Biochemist: This site on a bacterial HIT family protein mixes greasy side chains with charged ones, many of them on loops. How does a 70-residue minibinder cover such a surface without paying too much to strip water from the charges?

The target sequence is MPSIFTRIIRGEIPSHRVAESEAFLAFLDIRPIRPGHTLVVPKMEVDQFFRLDDGILADIMRFAKPIALAIQEVTGAERVGAAVAGFDVPHAHLHLIPADSMRDLDFSRQAAASPEELAAMAAEIREVLGR

The starting binder is DEMSDDEAERFIESMEELLDEAIERDDEETLYFAISYLLYFGEAYGSEEYAEEVLRILTKFLNRFFRRRR

Predicted starting complex, target first:
């Protein structure tokens, strides 16, 4: 059975997409630690991030880099944190989280966000990426 | 653009399938995510028919959850 992220990739489940390539999709987390919290997922469904094929594992950070820079520009955050965990969805994913302190990397602070706010955030990120 | 009736139908079917599978496997994390997505996009889609389908699915899940515990 396809994971929730595979269903998002297929368009069965809607998402606030910010970037896509042949091998990857990036979209906003709907329960962010703070607005701009983005998930970067490989289209190949593999449960654990470090069991990804070496090529995909190497390429995910190249895909993520311009997205992280766009997140930083849009949010004004001092940094963009990156995290891999994978206890929530059995589909490898990389978190990109705008952060001004270690509190912004505390997953216990995830909370529901307004669909209107996230739609606007995704559009701003896409605009920066399209320059 | 807003979700079409066909897109909403596919979304509802996909989520119900995911919920059914997660219940069978006792996969609480998938349950949490699926419910979160159903509720989250209920605000964005806004249709009365969508809200009724979400309520039906949540009621089905809760009934199975409580019956399983009995």
């Amino acid at each position: 059975m396809p994971s929730i992220f595979t269903r998002i990739i297929r368009g069965e489940i809607p998402s606030h997409r910010v970037a896509e390539s042949e091998a990857f999709l990036a979209f906003l987390d709907i329960r962010p630690i703070r607005p701009g919290h983005t998930l970067v997922v490989p289209k190949m469904e593999v449960d654990q991030f470090f069991r990804l094929d070496d090529g995909i594992l190497a390429d995910i950070m190249r895909f993520a880099k311009p997205i992280a820079l766009a997140i930083q520009e849009v949010t004004g955050a001092e940094r963009v944190g990156a995290a891999v965990a994978g206890f929530d969805v059995p589909h490898a994913h990389l978190h990109l989280i705008p952060a001004d302190s270690m509190r912004d990397l505390d997953f216990s602070r995830q909370a529901a966000a307004s669909p209107e706010e996230l739609a606007a955030m995704a559009a701003e990120i896409r605009e920066v990426l399209g320059r | 653009d807003e979700m079409s009736d066909d897109e909403a139908e596919r979304f509802i079917e996909s989520m119900e399938e995911l919920l059914d599978e997660a219940i069978e496997r006792d996969d609480e994390e998938t349950l949490y995510f699926a419910i979160s997505y159903l509720l989250y996009f209920g605000e964005a889609y806004g249709s009365e028919e969508y809200a009724e389908e979400v309520l039906r699915i949540l009621t089905k899940f809760l009934n199975r959850f409580f019956r399983r515990r009995r």

Structural biologist: We can follow that through successive replacements in the binder, each trial building on the best design so far, the current lead. All structures and effects here come from a structural model, so they are plausible predictions that no measurement has confirmed.

Biochemist: The first trial is E29->L/A34->I, in the binder's second helix. E29 rests against target D88, and A34 grazes target I4. What happens?

Structural biologist: Predicted binding is about the same, so the starting design stays. L29 lies against target F87, I34 still only grazes I4, and binder T30 gains a hydrogen bond to the backbone of D88. The new contacts bring no evident net benefit.

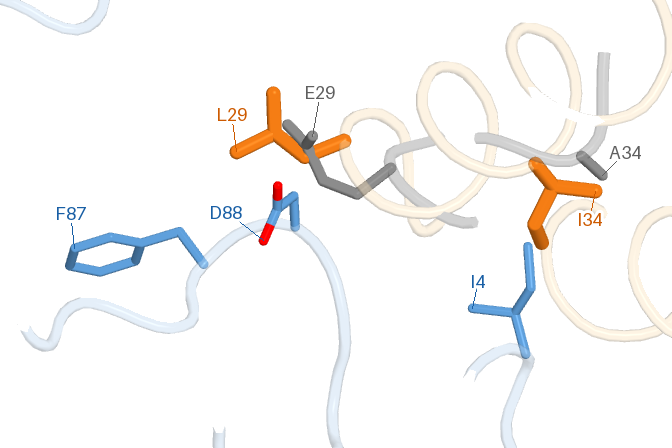
E29->L/A34->I near target I4, F87 and D88, with old side chains gray, new ones orange and target residues blue. Only one of the repeated predictions is pictured each time, with dashes for its possible hydrogen bonds; only those that persist from model to model count as bonds in the text.

Biochemist: What about R10->T/S14->D/F41->M? R10 skims target G11 and E12, S14 hydrogen-bonds to target R7 and E12, and F41 sits on target P14.

Structural biologist: That design is predicted to bind worse, and it cannot be placed reliably on the target. Aspartate might repel E12, or P14 might need an aromatic partner, but both are conjecture.

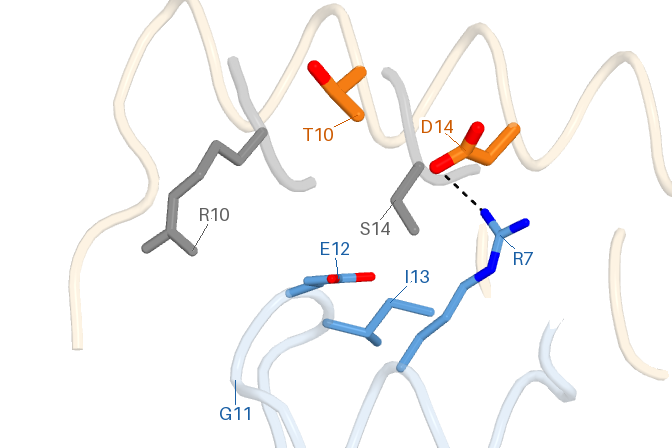
S14->D and R10->T beside target R7, G11, E12 and I13.

Biochemist: In L18->W/Y32->Q, the leucine starts against target I4 and R7, and the tyrosine against target R31. How does that fare?

Structural biologist: Worse binding is predicted, with no trustworthy arrangement to inspect. Tryptophan may be too bulky for the leucine's space, though losing the tyrosine could matter as well.

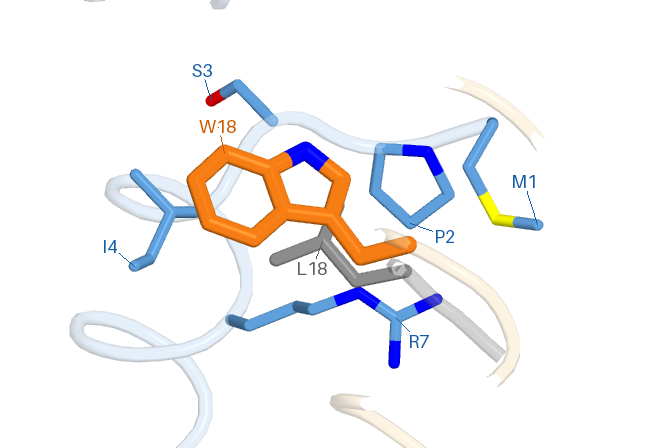
L18->W with target M1, P2, S3, I4 and R7.

Biochemist: Then comes F11->Q/E17->Y/S36->N. F11 covers target I13 and P14, E17 forms a salt bridge with target R7, and S36 lightly touches target I30 and R31.

Structural biologist: It is predicted to bind worse than the start, and its position is uncertain. Giving up a hydrophobic contact and a charge pair together could plausibly explain that.

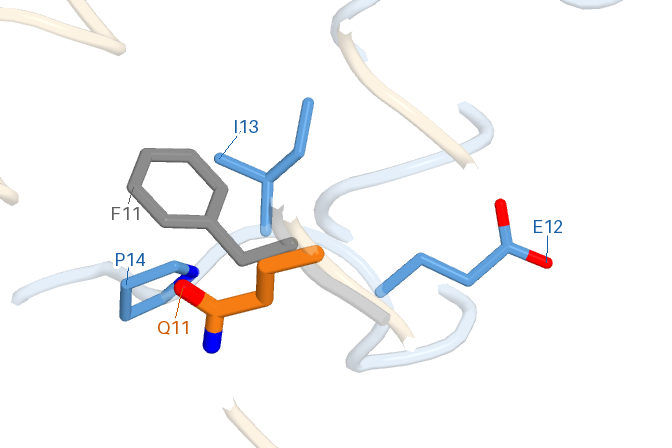
F11->Q beside target E12, I13 and P14.

Biochemist: And D27->R/S36->D? D27, in a binder loop, has no stable target contact, while S36 sits at the edge of target I30 and R31.

Structural biologist: This pair is predicted to bind better and becomes the current lead. D36 forms a salt bridge with R31, R27 just reaches target P90, and binder T30 hydrogen-bonds to the backbone of target D88. Pairing a carboxylate with the positive arginine is an appealing explanation, although neither replacement appears alone.

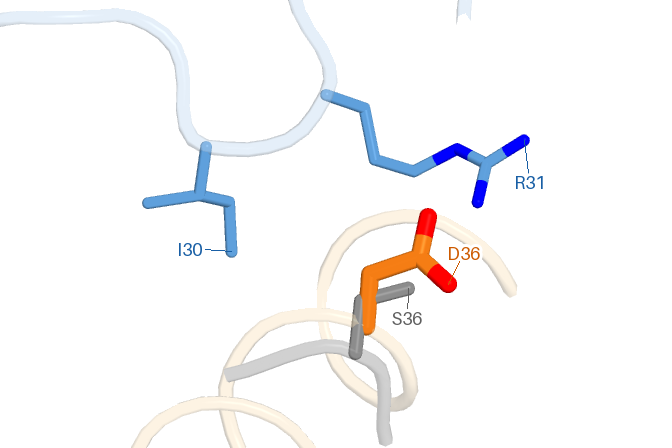
S36->D next to target I30 and R31.

Biochemist: Next is S14->I/F41->W. The serine hydrogen-bonds to target R7 and E12, and the phenylalanine now touches target P14 and I30.

Structural biologist: The prediction is better binding, and both are carried forward. I14 lies against target R7, E12 and I13. W41 spans target P14, S15 and H16 and hydrogen-bonds to the P14 backbone. Isoleucine may exploit the greasy stems of the charged residues, while tryptophan offers a broad ring with an NH donor that phenylalanine lacks.

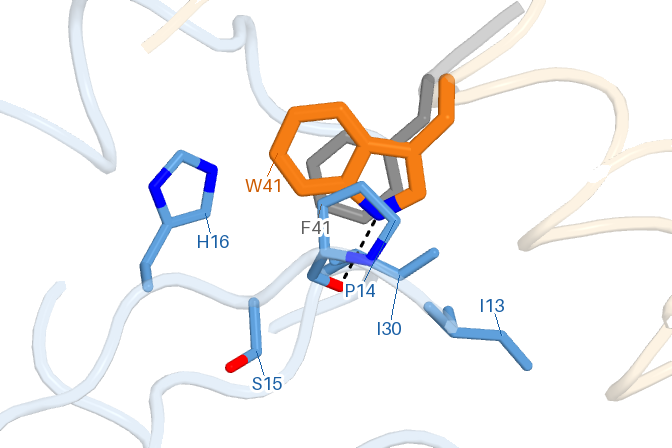
F41->W with target I13, P14, S15, H16 and I30.

Biochemist: What of I14->L/E17->T/F33->Q? I14 touches target R7, E12 and I13, E17 pairs with R7, and F33 nestles among target I4, F5, D88 and V89.

Structural biologist: It is predicted to bind far worse. L14 loses I13, T17 loses the salt bridge, and Q33 keeps only D88 and V89. Thinning three contacts at once probably adds up, but their shares are unknown.

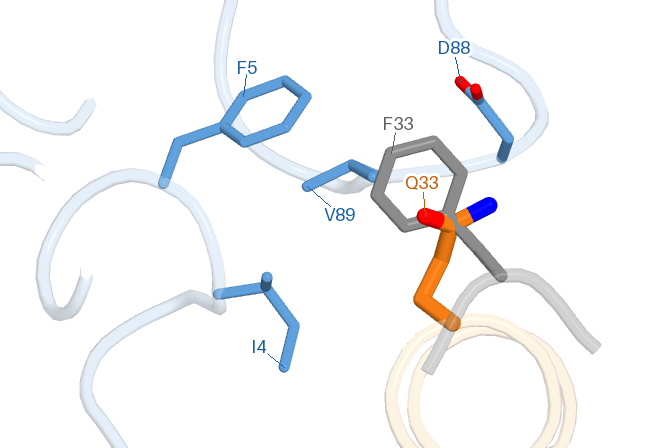
F33->Q among target I4, F5, D88 and V89.

Biochemist: Now take E21->D/E29->D/L58->I. E21 touches target M1, E29 touches target F87, and L58, in the third helix, has no lasting target contact.

Structural biologist: Better binding is predicted, making this the current lead. D21 still meets M1, D29 only brushes target F87 and D88, and I58 remains off the interface. These contacts don't explain the gain.

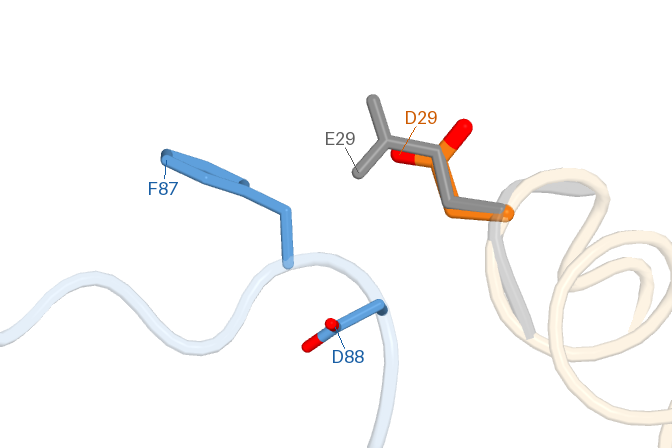
E29->D near target F87 and D88.

Biochemist: L55->K/R69->Q changes two third-helix residues, neither in steady contact with the target. What follows?

Structural biologist: Predicted binding is essentially unchanged, and the current lead stays. Neither new side chain engages the target, which fits that result.

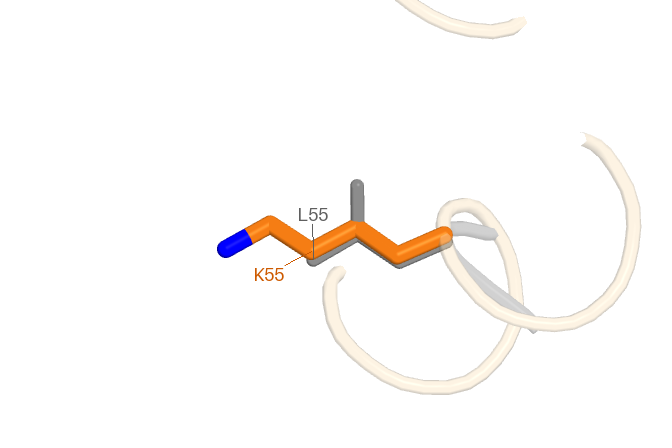
L55->K, with no target residue near enough to draw.

Biochemist: How about L18->I/D29->E/F33->M? L18 meets target I4 and R7, D29 brushes target F87 and D88, and F33 contacts target I4, F5, D88 and V89.

Structural biologist: This combination is predicted to bind worse. E29 makes fuller contact with F87 and D88, but I18 loses R7 and M33 loses F5. Both of those side chains remain hydrophobic, so shape may matter, or the longer acid may sit uncomfortably beside D88.

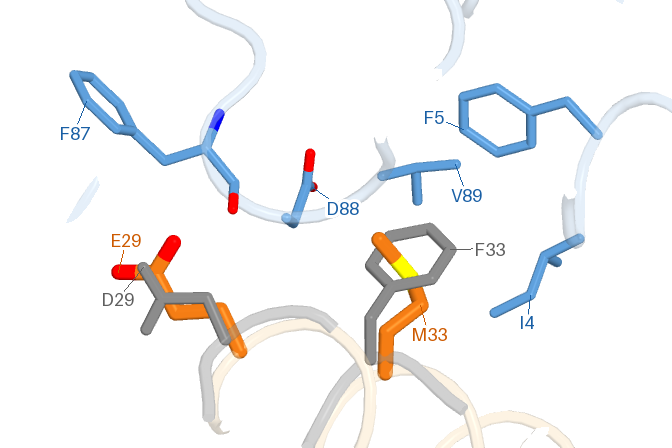
F33->M and D29->E with target I4, F5, F87, D88 and V89.

Biochemist: In R25->K/T30->S, the arginine has no stable target partner, and the threonine hydrogen-bonds to the backbone of target D88, including through its own backbone.

Structural biologist: The design is predicted to bind about as well as the current lead and isn't kept. S30 retains a bond to the D88 backbone, though the backbone-to-backbone one disappears. Serine's hydroxyl probably stands in for threonine's.

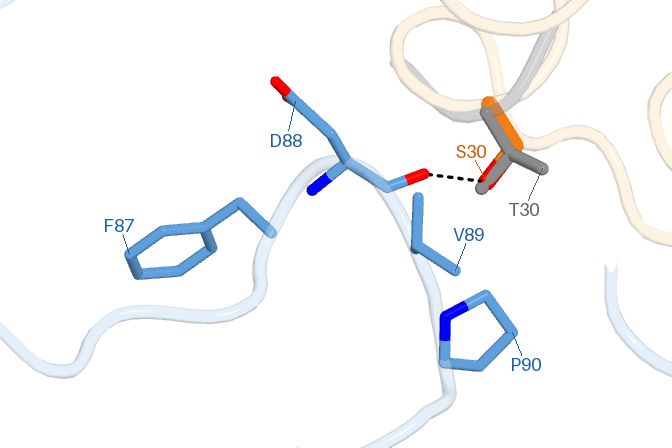
T30->S beside target F87, D88, V89 and P90.

Biochemist: Then L18->R/D21->E/Y40->R. L18 lies on target I4 and R7, and D21 on target M1. Y40 hydrogen-bonds to target H16 and fits against H16, I30, P115 and L118.

Structural biologist: Far worse binding is predicted, and no dependable pose emerges. Both arginines bring charge to largely greasy surroundings, and the one at 18 might also repel R7.

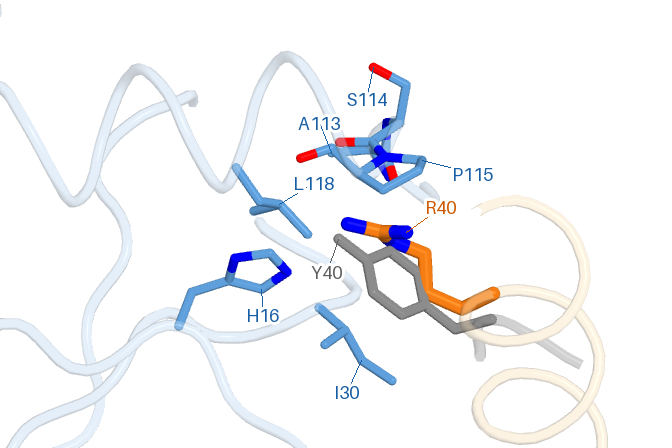
Y40->R with target H16, I30, P115 and L118.

Biochemist: What does E17->G/F33->S do? E17 has its salt bridge to target R7, and F33 its contacts with target I4, F5, D88 and V89.

Structural biologist: Predicted binding hardly moves, so the current lead stands. G17 merely grazes target M1, and S33 touches only D88. The contacts don't explain why such losses are tolerated, but this warns against blaming the earlier setbacks on positions 17 or 33 alone.

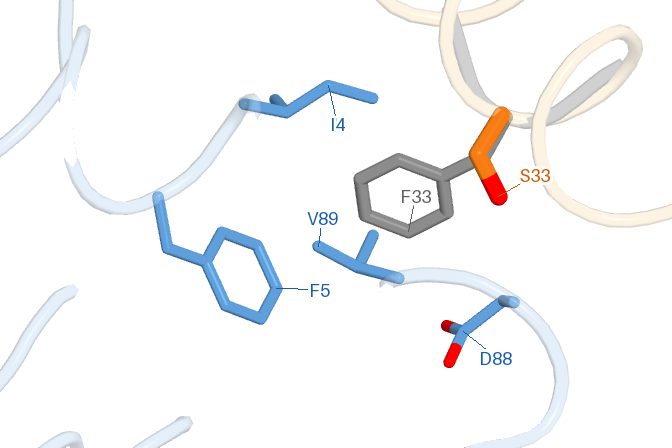
F33->S among target I4, F5, D88 and V89.

Biochemist: Next, M3->F/R25->K/T30->S. M3 rests on target P14, R25 has no steady partner, and T30 bonds to the backbone of target D88.

Structural biologist: It comes out level in predicted binding, and nothing is carried forward. F3 stays on P14, binder Y45 joins it there, and S30 keeps a bond to D88. Since R25->K/T30->S is also neutral, phenylalanine seems to add little here.

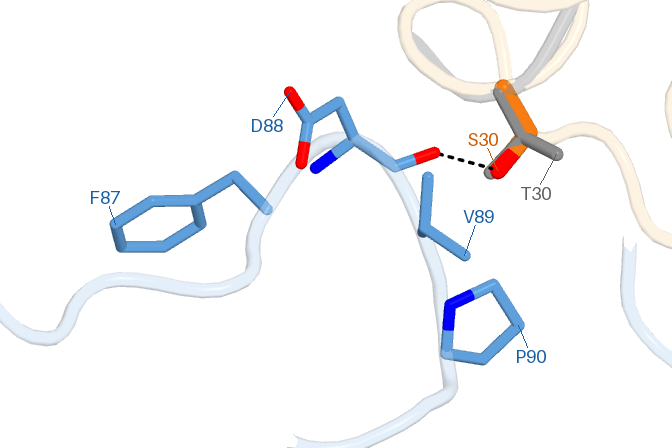
T30->S near target F87, D88, V89 and P90.

Biochemist: And I14->K/Y40->L? I14 lies across target R7, E12 and I13, while Y40 bonds to target H16 and touches I30, P115 and L118.

Structural biologist: That pair is predicted to bind far worse. K14 puts a positive charge beside R7 and loses E12 and I13. L40 keeps the hydrophobic neighbors but loses H16 altogether. Repulsion, the missing hydrogen bond or both could be responsible.

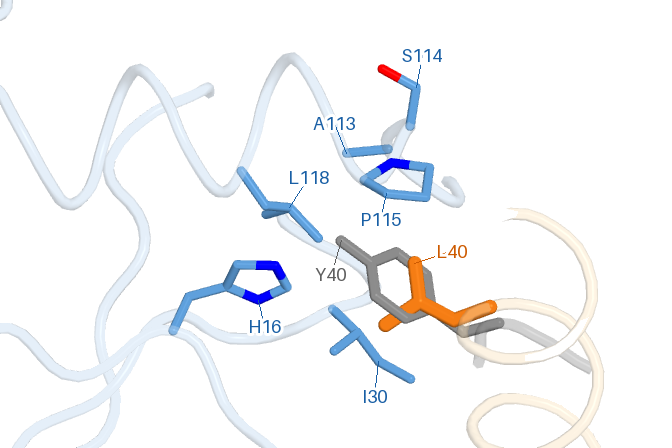
Y40->L with target H16, I30, P115 and L118.

Biochemist: Consider F11->M/L18->V/Y40->K. F11 covers target I13 and P14, L18 meets target I4 and R7, and Y40 sits among target H16, I30, P115 and L118.

Structural biologist: Modelled binding is far worse. M11 keeps its partners, but V18 appears too short to hold contact. K40 loses H16 while bonding to the backbone of target A113, and binder W41 loses its bond to P14. The cost may be spread over both helices.

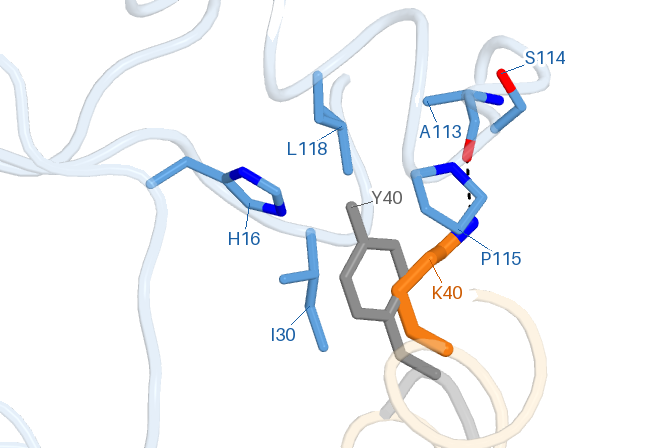
Y40->K beside target H16, I30, A113, P115 and L118.

Biochemist: What about Y37->E/Y40->T? Y37 lies against target I4, I8, I13 and I30, and Y40 against target H16, I30, P115 and L118.

Structural biologist: The result is predicted to bind far worse. Each new residue touches only I30. Removing both rings probably uncovers much of the hydrophobic surface, and glutamate adds a charge poorly suited to those isoleucines.

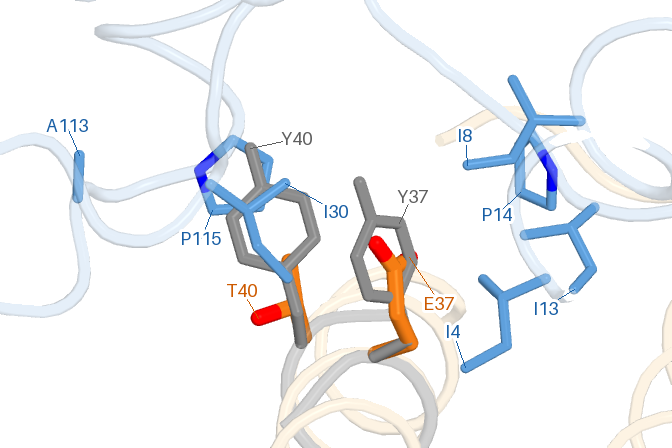
Y37->E/Y40->T with target I4, I8, I13, I30 and P115.

Biochemist: Now M3->F/T30->S/A51->L. M3 touches target P14, T30 bonds to the backbone of target D88, and A51, in the third helix, has no stable target contact.

Structural biologist: This is predicted to bind better and becomes the current lead. F3 and binder Y45 meet P14, binder L18 reaches target M1, and S30 preserves both kinds of bond to D88. L51 stays off the target. The neutral M3->F/R25->K/T30->S design differs only at 25 and 51, so leucine may help by steadying the binder's helices, but its effect isn't isolated.

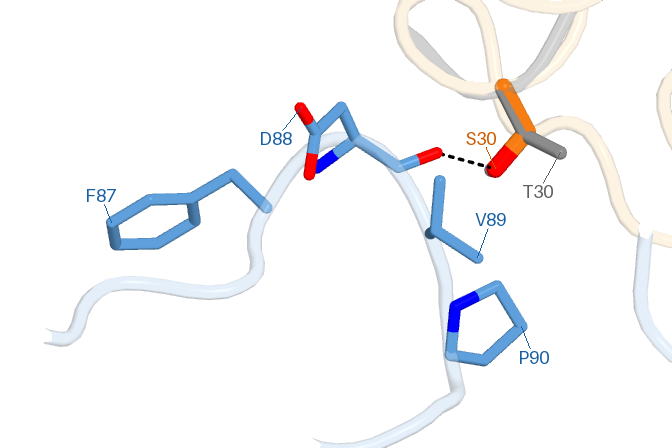
T30->S with target F87, D88, V89 and P90.

Biochemist: Which design is best overall?

Structural biologist: That one, which is predicted to bind far better than the start, with a confidently modelled interface. It carries M3->F/S14->I/E21->D/D27->R/E29->D/T30->S/S36->D/F41->W/A51->L/L58->I.

Its sequence is DEFSDDEAERFIEIMEELLDDAIERDREDSLYFAIDYLLYWGEAYGSEEYLEEVLRIITKFLNRFFRRRR

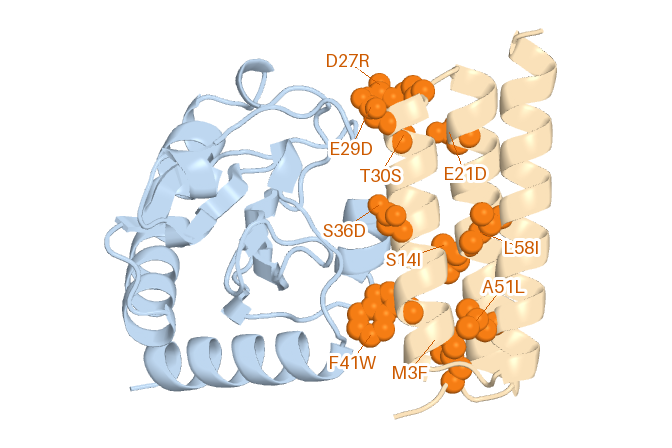
The final complex, with the target pale blue, the binder pale orange and side chains that differ from the start as orange spheres.

Biochemist: So what does this target want from a binder?

Structural biologist: The predictions favor an aromatic face on the binder's second helix: Y37 over the target's isoleucines, Y40 reaching target H16 with a hydrogen bond, and W41 bonding to the backbone of target P14. On the first helix they favor hydrophobic F11, I14 and L18, covering the stretch around target I4, I13 and P14. Around these sit matched polar groups, an acid at binder position 36 for target R31 and a small hydroxyl residue at 30 for the backbone of target D88. Binder E17 and F33 make plausible contacts, yet can be exchanged together for small residues at little predicted cost.

Because the replacements come in groups, each preference is an inference. Still, the predictions favor keeping charge away from binder positions 14, 18, 37 and 40, and leaving F11, L18 and Y40 in place, since every design that replaces one of those three is expected to bind worse.